# Designing a minibinder for a Hint domain protein

The target is a Hedgehog/Intein (Hint) domain-containing protein from Roseobacteraceae.

Target sequence: MVSYDNALLPMVPHHGDEKMFGWKMTIQHHHRSTETTGAFDGGRSQLTHGLMAGTNVASNLGWRAIDALAVGDKVLTFDNGMKEITEIRRVSMWIDAADTEEALWPVIVPAEVLGNRDELVLLGDQGVLVESDAVSDAHGDPFAVIPACALVGVRGIHRRQPQQHVELIAVHFEKEQIIYAEGGALLHCPRDMSTLDKFLDQPDSAYDVLSIKDAAFLAECLVVEDQITTTGGWTDARSAVMAC

Starting binder sequence: PADDDGLTDEEFVRKVFNEKADPDDLIDIFNMIEAWFRARGRTEIPWRRVSRMLRKRQRDLAEAWRRDRRR

Structure prediction before any mutation:
């Protein structure tokens, strides 16, 4: 068995397997509802989505901490009503928080800026559904999925050095979904690609998932859109300056 | 068609938001709107449009509150 500094290799789910995070994407996804766990050196993770333990999501039983959910529980989705969780993965993040490089720091979403009631702490790669006039102009539908890291600098969203390790929980559904977190933030749960048959038989994504470069451009558009809205609504004219 | 009161789908959704705009009510809002649409034989619920209306309502309330604080 091989340990790696970067999380390109899937790891076996127990943290007792030293440095193997989700090693073999196909090994630990058997239909036993077994949780996958792992530990990452330097804060790197093999998960591209997932929420910190304690983060509340809208479920058929009310707002529930994501770490309290189980396979078979139903979660409210943005487009498809209540959908059943088919798999859950768990990993520990930021084991050595003091040594985590800034590019891997969590993204902090202040209360209210994405519809969240309370502060939301996200992986940089966590997909967020955002609404923008720029998307509407290009595609006719105003919604797109971008990574949380692309939003740094928008609406006070920023990075903060992690202070301790946390447990991250990623849930999957039969098909990709958008779920509600912390009162109203819209978070992407991508396809479960943990099995070959799921990988080969999945339809194209139902969501406009932007590349990092396109997401960065959209984030710039959001800043401009926010300034225009602010000028027209609740900030005096002299503080409304469009970026050139 | 509407029942005895003649509300359109949009009018009903706005009525729900006037009563229940708080994030703690999200699941109740979902259930009320779903029941309304199902009772009228609609097979698809435009949740994206509903969510946009709710978010706009929340912004409008925040703006009104800010304007009214001037004393």
């Amino acid at each position: 068995m091989v340990s790696y500094d970067n999380a390109l290799l899937p790891m076996v789910p127990h943290h007792g397997d030293e440095k193997m995070f989700g090693w073999k994407m196909t090994i630990q996804h058997h239909h036993r509802s077994t949780e996958t766990t792992g530990a990452f050196d330097g804060g790197r993770s093999q998960l591209t989505h997932g929420l910190m333990a304690g983060t509340n999501v809208a479920s058929n039983l009310g707002w529930r901490a994501i770490d309290a959910l189980a396979v078979g529980d139903k979660v409210l989705t943005f487009d498809n009503g209540m959908k059943e969780i088919t798999e859950i993965r768990r990993v520990s993040m930021w084991i050595d928080a003091a040594d985590t490089e800034e590019a891997l720091w969590p993204v902090i979403v202040p209360a209210e800026v994405l519809g969240n009631r309370d502060e939301l702490v996200l992986l940089g790669d966590q997909g967020v559904l955002v609404e923008s006039d720029a998307v509407s102009d290009a595609h006719g539908d105003p919604f797109a999925v971008i990574p949380a890291c692309a939003l740094v600098g928008v609406r006070g969203i920023h990075r903060r050095q992690p202070q301790q390790h946390v447990e991250l929980i990623a849930v999957h559904f039969e098909k990709e979904q958008i779920i509600y977190a912390e009162g109203g933030a819209l978070l992407h749960c991508p396809r479960d690609m943990s099995t070959l048959d799921k990988f080969l038989d999945q339809p194209d994504s139902a969501y406009d998932v932007l590349s990092i470069k396109d997401a960065a451009f959209l984030a710039e558009c959001l800043v401009v859109e926010d300034q225009i809205t602010t000028t027209g609504g609740w900030t005096d004219a002299r503080s409304a300056v469009m970026a050139c | 068609p509407a029942d005895d009161d003649g509300l359109t789908d949009e009018e009903f959704v706005r009525k729900v938001f006037n009563e229940k705009a708080d994030p703690d009510d999200l699941i109740d809002i979902f259930n009320m709107i779903e029941a309304w649409f199902r009772a009228r034989g609609r097979t698809e619920i435009p949740w994206r449009r509903v969510s946009r209306m709710l978010r706009k309502r929340q912004r409008d309330l925040a703006e009104a509150w800010r304007r009214d604080r001037r004393r």

All structures and binding effects here are model predictions, and experiments might show something different.

## The loop before helix 2 and the tail of helix 3

The starting design is the first reference. Its loop residue Asp24 forms a salt bridge with the target's Arg117. What does the replacement D24W do?

Predicted binding stays about the same. Trp24 lies against the target's Gly115, Asn116, Arg117 and Gly183, while binder Trp47 meets target Asp79 and binder Ser51 hydrogen-bonds to target Tyr180. The broad ring may make up for the lost charge pair. The reference is unchanged.

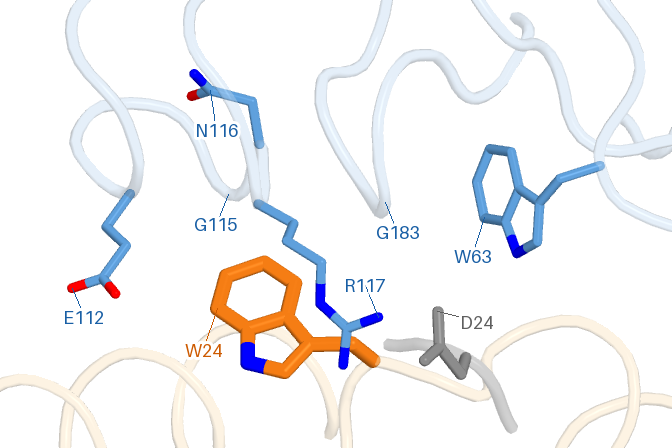
D24W, with the old side chain in gray, the new one in orange and target residues, including Asn116, Arg117 and Gly183, in blue. Only one of the repeated predictions is pictured each time, with dashes for its possible hydrogen bonds; the description keeps to bonds found in a majority of the models.

What if D24I puts a branched hydrocarbon in place of the same salt-bridging aspartate?

Again there is no clear predicted change. Ile24 only grazes the target's Trp63 and Arg117, and binder Trp47 again meets target Asp79. Since so little takes its place, the salt bridge appears dispensable. Asp24 stays in the reference.

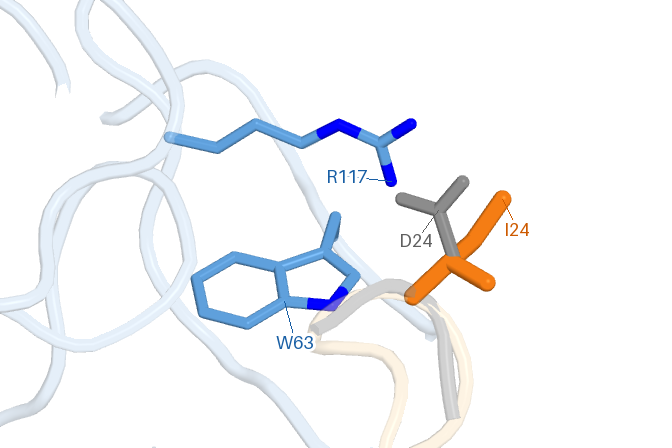
D24I beside the target's Trp63 and Arg117.

Arg66, in the binder's helix 3, has no lasting contact with the target. How does R66M fare?

The modelled interaction is about as strong as before, and the replacement is not kept. Met66 finds no regular partner either, which probably explains why removing the charge matters little. The contact between binder Trp47 and target Asp79 appears here too.

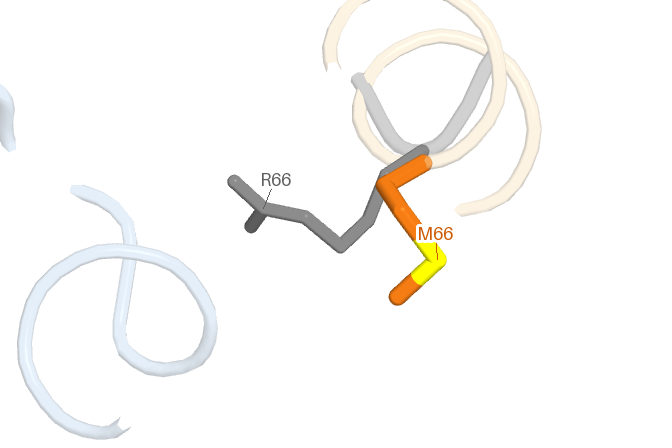
R66M, with the old binder laid onto the new pose and no target residue close enough to draw.

Does an aromatic ring at this unengaged position, R66Y, make a difference?

The design is predicted to bind about as well as the reference, which stands. Tyr66 reaches the target's Asp236 and Ala237, and binder Trp47 touches target Asp79. Added contact evidently need not bring a predicted gain.

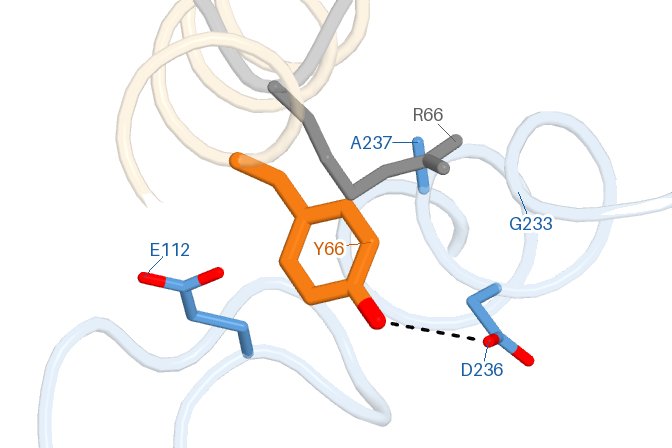
R66Y near the target's Gly233, Asp236 and Ala237, with the old binder laid onto the new pose.

## Across helices 2 and 3

Binder Ser51 rests against target Phe78. Binder Arg55 hydrogen-bonds to the target backbone at Leu114 and Gly184 and leans on Leu186 there. What follows from S51D/R55D?

The result is a predicted loss, so both original residues stay. The binder cannot be placed reliably, leaving no new contacts to interpret. Two carboxylates may be costly to bury beside the target's Phe78 and Leu186, and its nearby Glu131 may repel them, but this design cannot separate the two replacements.

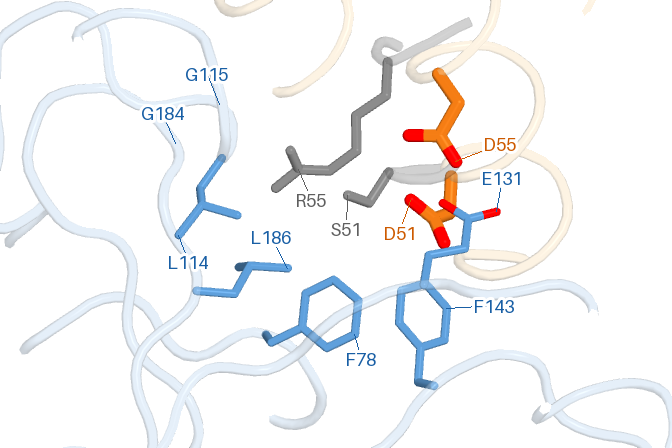
S51D/R55D laid onto the earlier design's pose, with target residues including Phe78, Glu131, Phe143 and Leu186.

In helix 2, binder Phe30 touches the target's Leu76 and Gly81. How does F30D/R55L compare, changing both this ring and the arginine beside target Leu186?

Predicted binding holds level, and the reference remains. Asp30 still touches target Leu76, while Leu55 sits against target Phe143 and Leu186. The binder's Pro23, Trp47 and Ser51 also gain contacts with the target's Arg117, Asp79 and Tyr180, respectively. Leucine plausibly stands in for the nonpolar stem of arginine, although opposing effects of the two replacements could be cancelling.

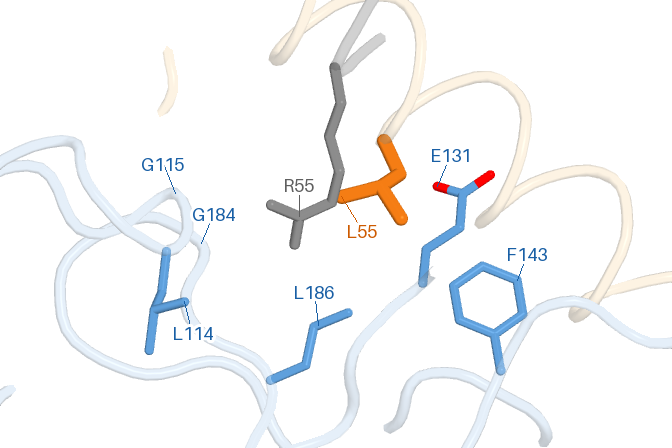
R55L among target residues including Glu131, Phe143 and Leu186.

Binder Ile27 lies against the target's Ala58 and Gly62, and binder Arg48 forms salt bridges with target Asp79 and Asp141. What is the effect of I27F/R48K?

The modelled interaction hardly changes in strength, and neither replacement is carried forward. The binder shifts, with Phe27 adding target Trp63 to that position's partners and Lys48 touching target Asp79 without either salt bridge. Extra aromatic contact might offset poorer charge pairing, or both might matter little.

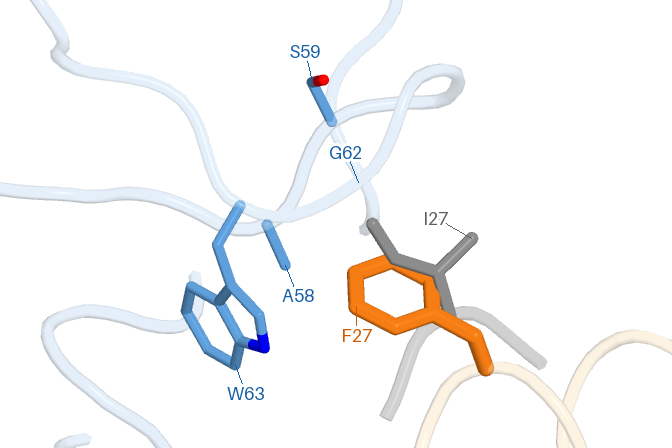
I27F beside the target's Ala58, Ser59, Gly62 and Trp63.

Binder Arg66 still has no regular partner in the reference. What happens with R66L?

There is neither a clear gain nor a clear loss in predicted binding, so Arg66 stays. In a shifted pose, Leu66 meets target Cys244, and the binder's Trp47 and Ser51 engage target Asp79 and Tyr180. With methionine, tyrosine and leucine all behaving like arginine, this position seems to contribute little.

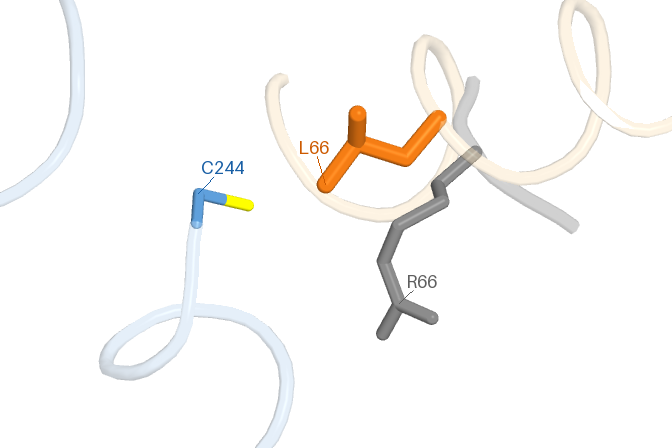
R66L and the target's Cys244, with the old binder laid onto the new pose.

What does I27P do, placing proline in helix 2 where isoleucine touches the target's Ala58 and Gly62?

This design is predicted to bind better and becomes the reference. Pro27 keeps both partners and adds target Trp63. Elsewhere, binder Asn31 hydrogen-bonds to the backbone of target Asn60, binder Trp47 meets target Asp79, and binder Arg55 forms a salt bridge with target Glu131. Phe27 reaches the same target residues as Pro27 without a predicted gain, albeit alongside R48K. The advantage may therefore lie in how proline's compact ring and restricted backbone seat the helix.

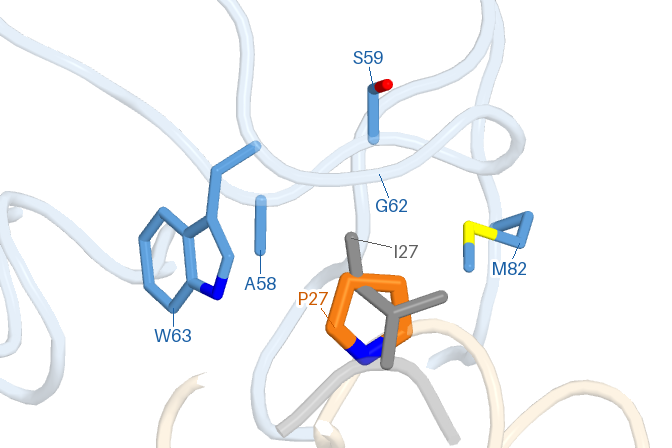
I27P with the target's Ala58, Ser59, Gly62, Trp63 and Met82.

In this reference, binder Leu26 contacts the target's Trp63 and Tyr180. Binder Arg55 lies along target Phe78, Phe143 and Leu186 while pairing with Glu131. How does L26P/R55G turn out?

It brings a large predicted loss and is set aside. No dependable arrangement of the complex emerges. Glycine removes the whole side chain at position 55, and a second proline next to Pro27 could distort helix 2. Either or both may be responsible.

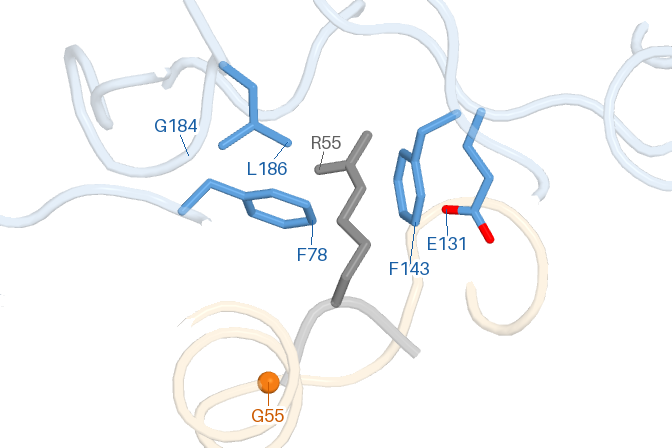
R55G laid onto the earlier design's pose, near target residues including Phe78, Glu131, Phe143 and Leu186.

## Binder position 52 and the start of helix 2

Binder Arg52 now forms a salt bridge with target Asp141 and touches target Phe143. What comes of R52I?

The modelled interaction gets much stronger, making this design the reference. Ile52 nestles against the target's Phe78 and Phe143. Binder Arg48 also reaches target Phe78, and binder Ser51 hydrogen-bonds to target Tyr180, although binder Trp47 leaves target Asp79. This aromatic patch probably suits a compact hydrophobic side chain better than a long, charged one.

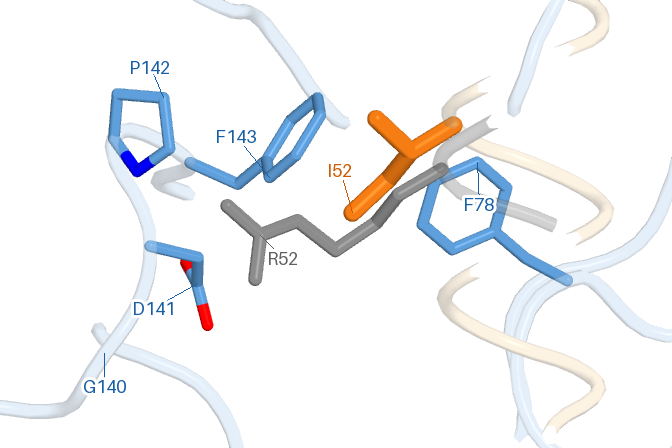
R52I with target residues including Phe78, Asp141 and Phe143.

Binder Pro23 makes a backbone hydrogen bond to target Trp63 and touches target Gly183, while binder Ile52 contacts the two target phenylalanines. Where does P23S/I52E leave the design?

It is predicted to bind worse, so the reference holds. Ser23 preserves both of proline's contacts and adds a hydrogen bond to target Arg117. Glu52 retains target Phe143, which binder Arg48 now touches too, but loses Phe78. A charge on the aromatic patch is the likelier cause, though a cost from P23S cannot be excluded.

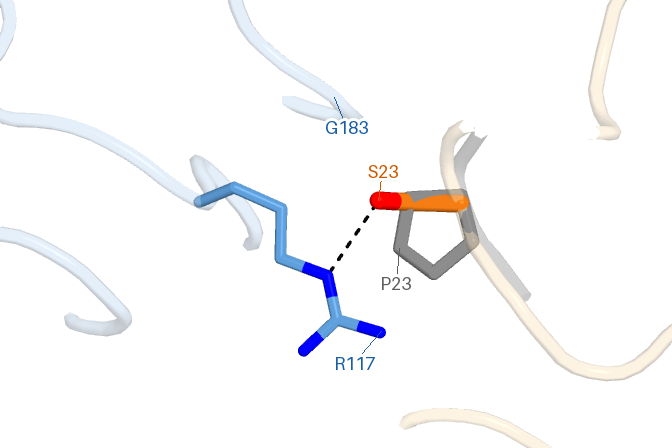
P23S beside the target's Arg117 and Gly183.

Asp25 sits in the binder's helix 2 without persistently touching the target. Does D25H alter the prediction?

Predicted binding is essentially unchanged, and Asp25 is retained. His25 also stays clear of the target, which suggests that a position can have little influence even when its neighbours are in the interface.

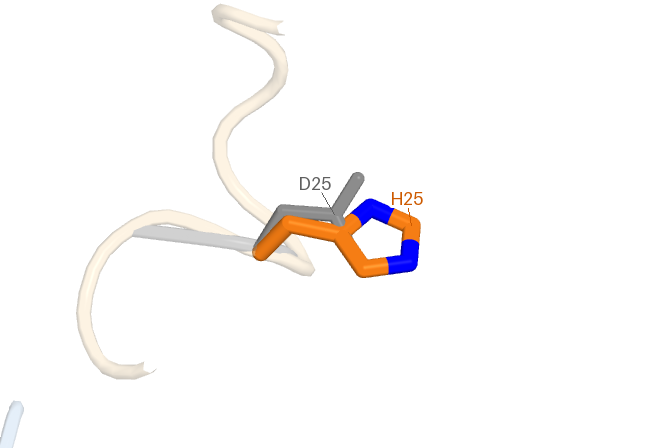
D25H, with no target residue near enough to be shown.

How does I52N fare on its own, putting a neutral amide where isoleucine meets the target's Phe78 and Phe143?

The modelled interaction gets weaker, and Ile52 stays. Asn52 touches only target Phe143, while binder Trp47 regains target Asp79. Asparagine is fairly close to isoleucine in size and carries no charge, so this single replacement points to nonpolar surface as the useful property. That reading also fits the arginine and glutamate designs.

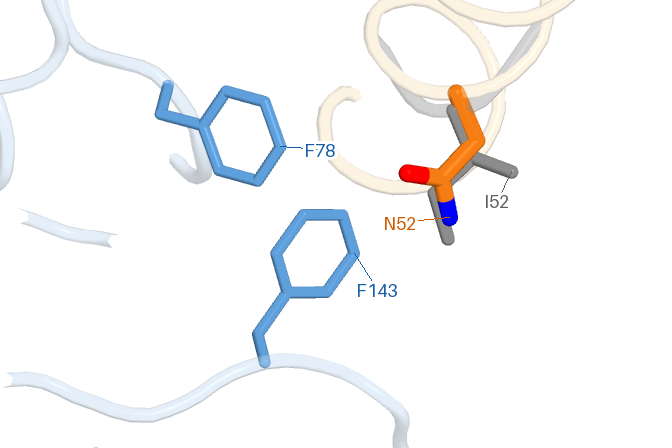
I52N by the target's Phe78 and Phe143, with the old binder laid onto the new pose.

Binder Leu26 touches the target's Trp63, Leu76 and Tyr180, whereas binder Ile29 has no consistent partner across the interface. What results from L26I/I29A?

A predicted gain makes this the new reference. Ile26 contacts only target Trp63, and Ala29 remains out of contact, so the contacts do not explain the improvement. Alanine's preference for helices or a subtly different fit at position 26 might help, but neither replacement is tested alone.

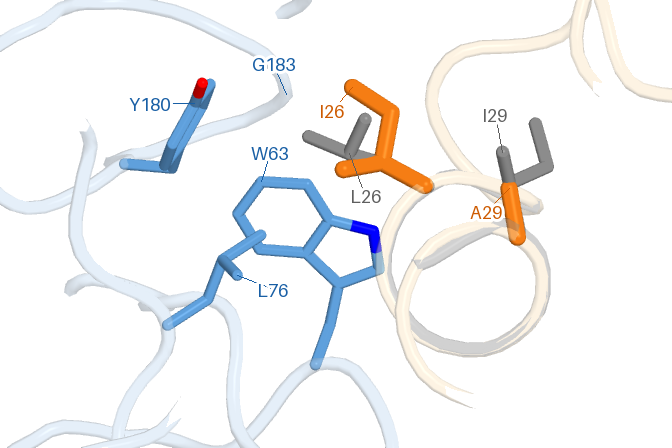
L26I/I29A with the target's Trp63, Leu76, Tyr180 and Gly183.

## The outer turns of helix 3

Binder Arg70 just brushes the target's Gly233 and Trp234. What does reversing its charge with R70E do?

The design is predicted to bind much as the reference does and is not adopted. Glu70 makes only glancing contact with target Thr231. The position is probably too peripheral for its charge to count.

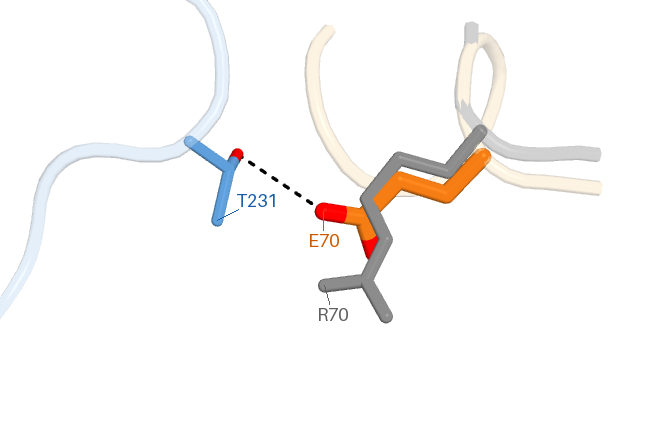
R70E near the target's Thr231, with the old binder laid onto the new pose.

Binder Trp47 covers the target's Asn80 and Gly81, and binder Arg66 remains unengaged. How does W47Y/R66V compare?

Predicted binding is worse, and the reference is kept. Tyr47 touches target Asp79 as well as Asn80 and Gly81, while Val66 finds no stable partner, so no lost contact accounts for the result. The earlier tolerance at position 66 casts suspicion on the smaller ring at 47, although valine could also destabilize the helix.

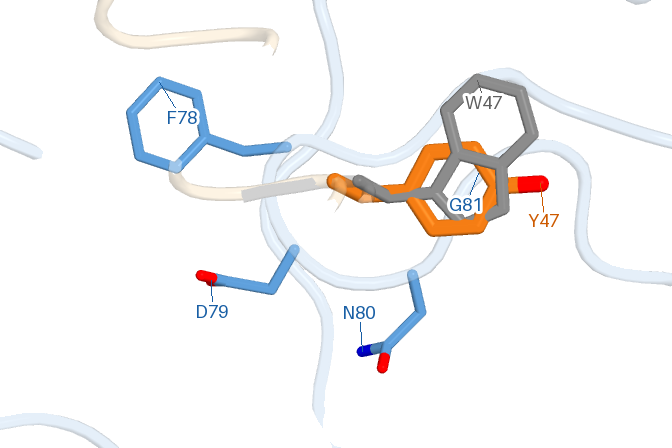
W47Y beside the target's Phe78, Asp79, Asn80 and Gly81.

## The interface as a whole

The best design overall carries L26I/I27P/I29A/R52I and is predicted to bind far better than the start, with a confidently modelled interface.

Final binder sequence: PADDDGLTDEEFVRKVFNEKADPDDIPDAFNMIEAWFRARGRTEIPWRRVSIMLRKRQRDLAEAWRRDRRR

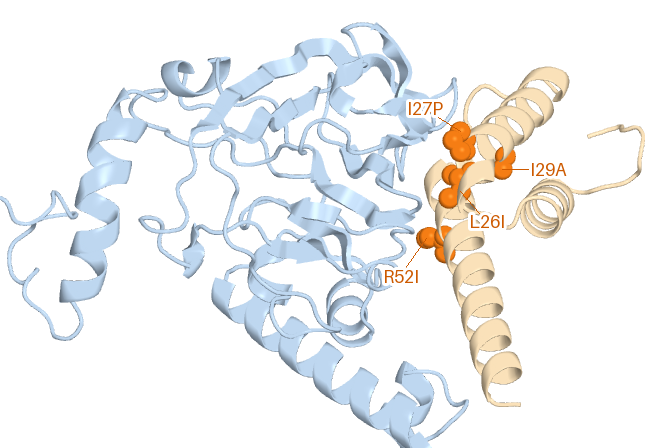
The final complex, with the target in pale blue, the binder in pale orange and side chains that differ from the start as orange spheres.

The predictions favor a binder that engages this target with two helices. On helix 3, the clearest preference is for a hydrophobic residue at position 52, where isoleucine ends up against target Phe143. Around it, binder Arg55 lays its stem along the target's Phe78, Phe143 and Leu186 and joins binder Arg59 in pairing with target Glu131. Binder Arg48 bridges target Asp79 and Asp141, binder Ser51 hydrogen-bonds to target Tyr180 and the Phe78 backbone, and the large ring of binder Trp47 covers target Asn80 and Gly81.

On helix 2, the predictions favor proline at 27 against the target's Ala58, Gly62 and Trp63, and the binder's Ile26 and Ala29 as a pair. The backbone of binder Pro23 hydrogen-bonds to target Trp63, and binder Asn31 to the backbone of target Asn60. Binder positions 24, 25, 66 and 70 tolerate the single replacements tried.

The predictions argue against polar or charged residues at 52, aspartates together at 51 and 55, proline at 26 combined with glycine at 55, and tyrosine at 47 combined with valine at 66. They favor nonpolar surface against the target's aromatic rings, with the binder's positive charges reaching the acidic residues around them.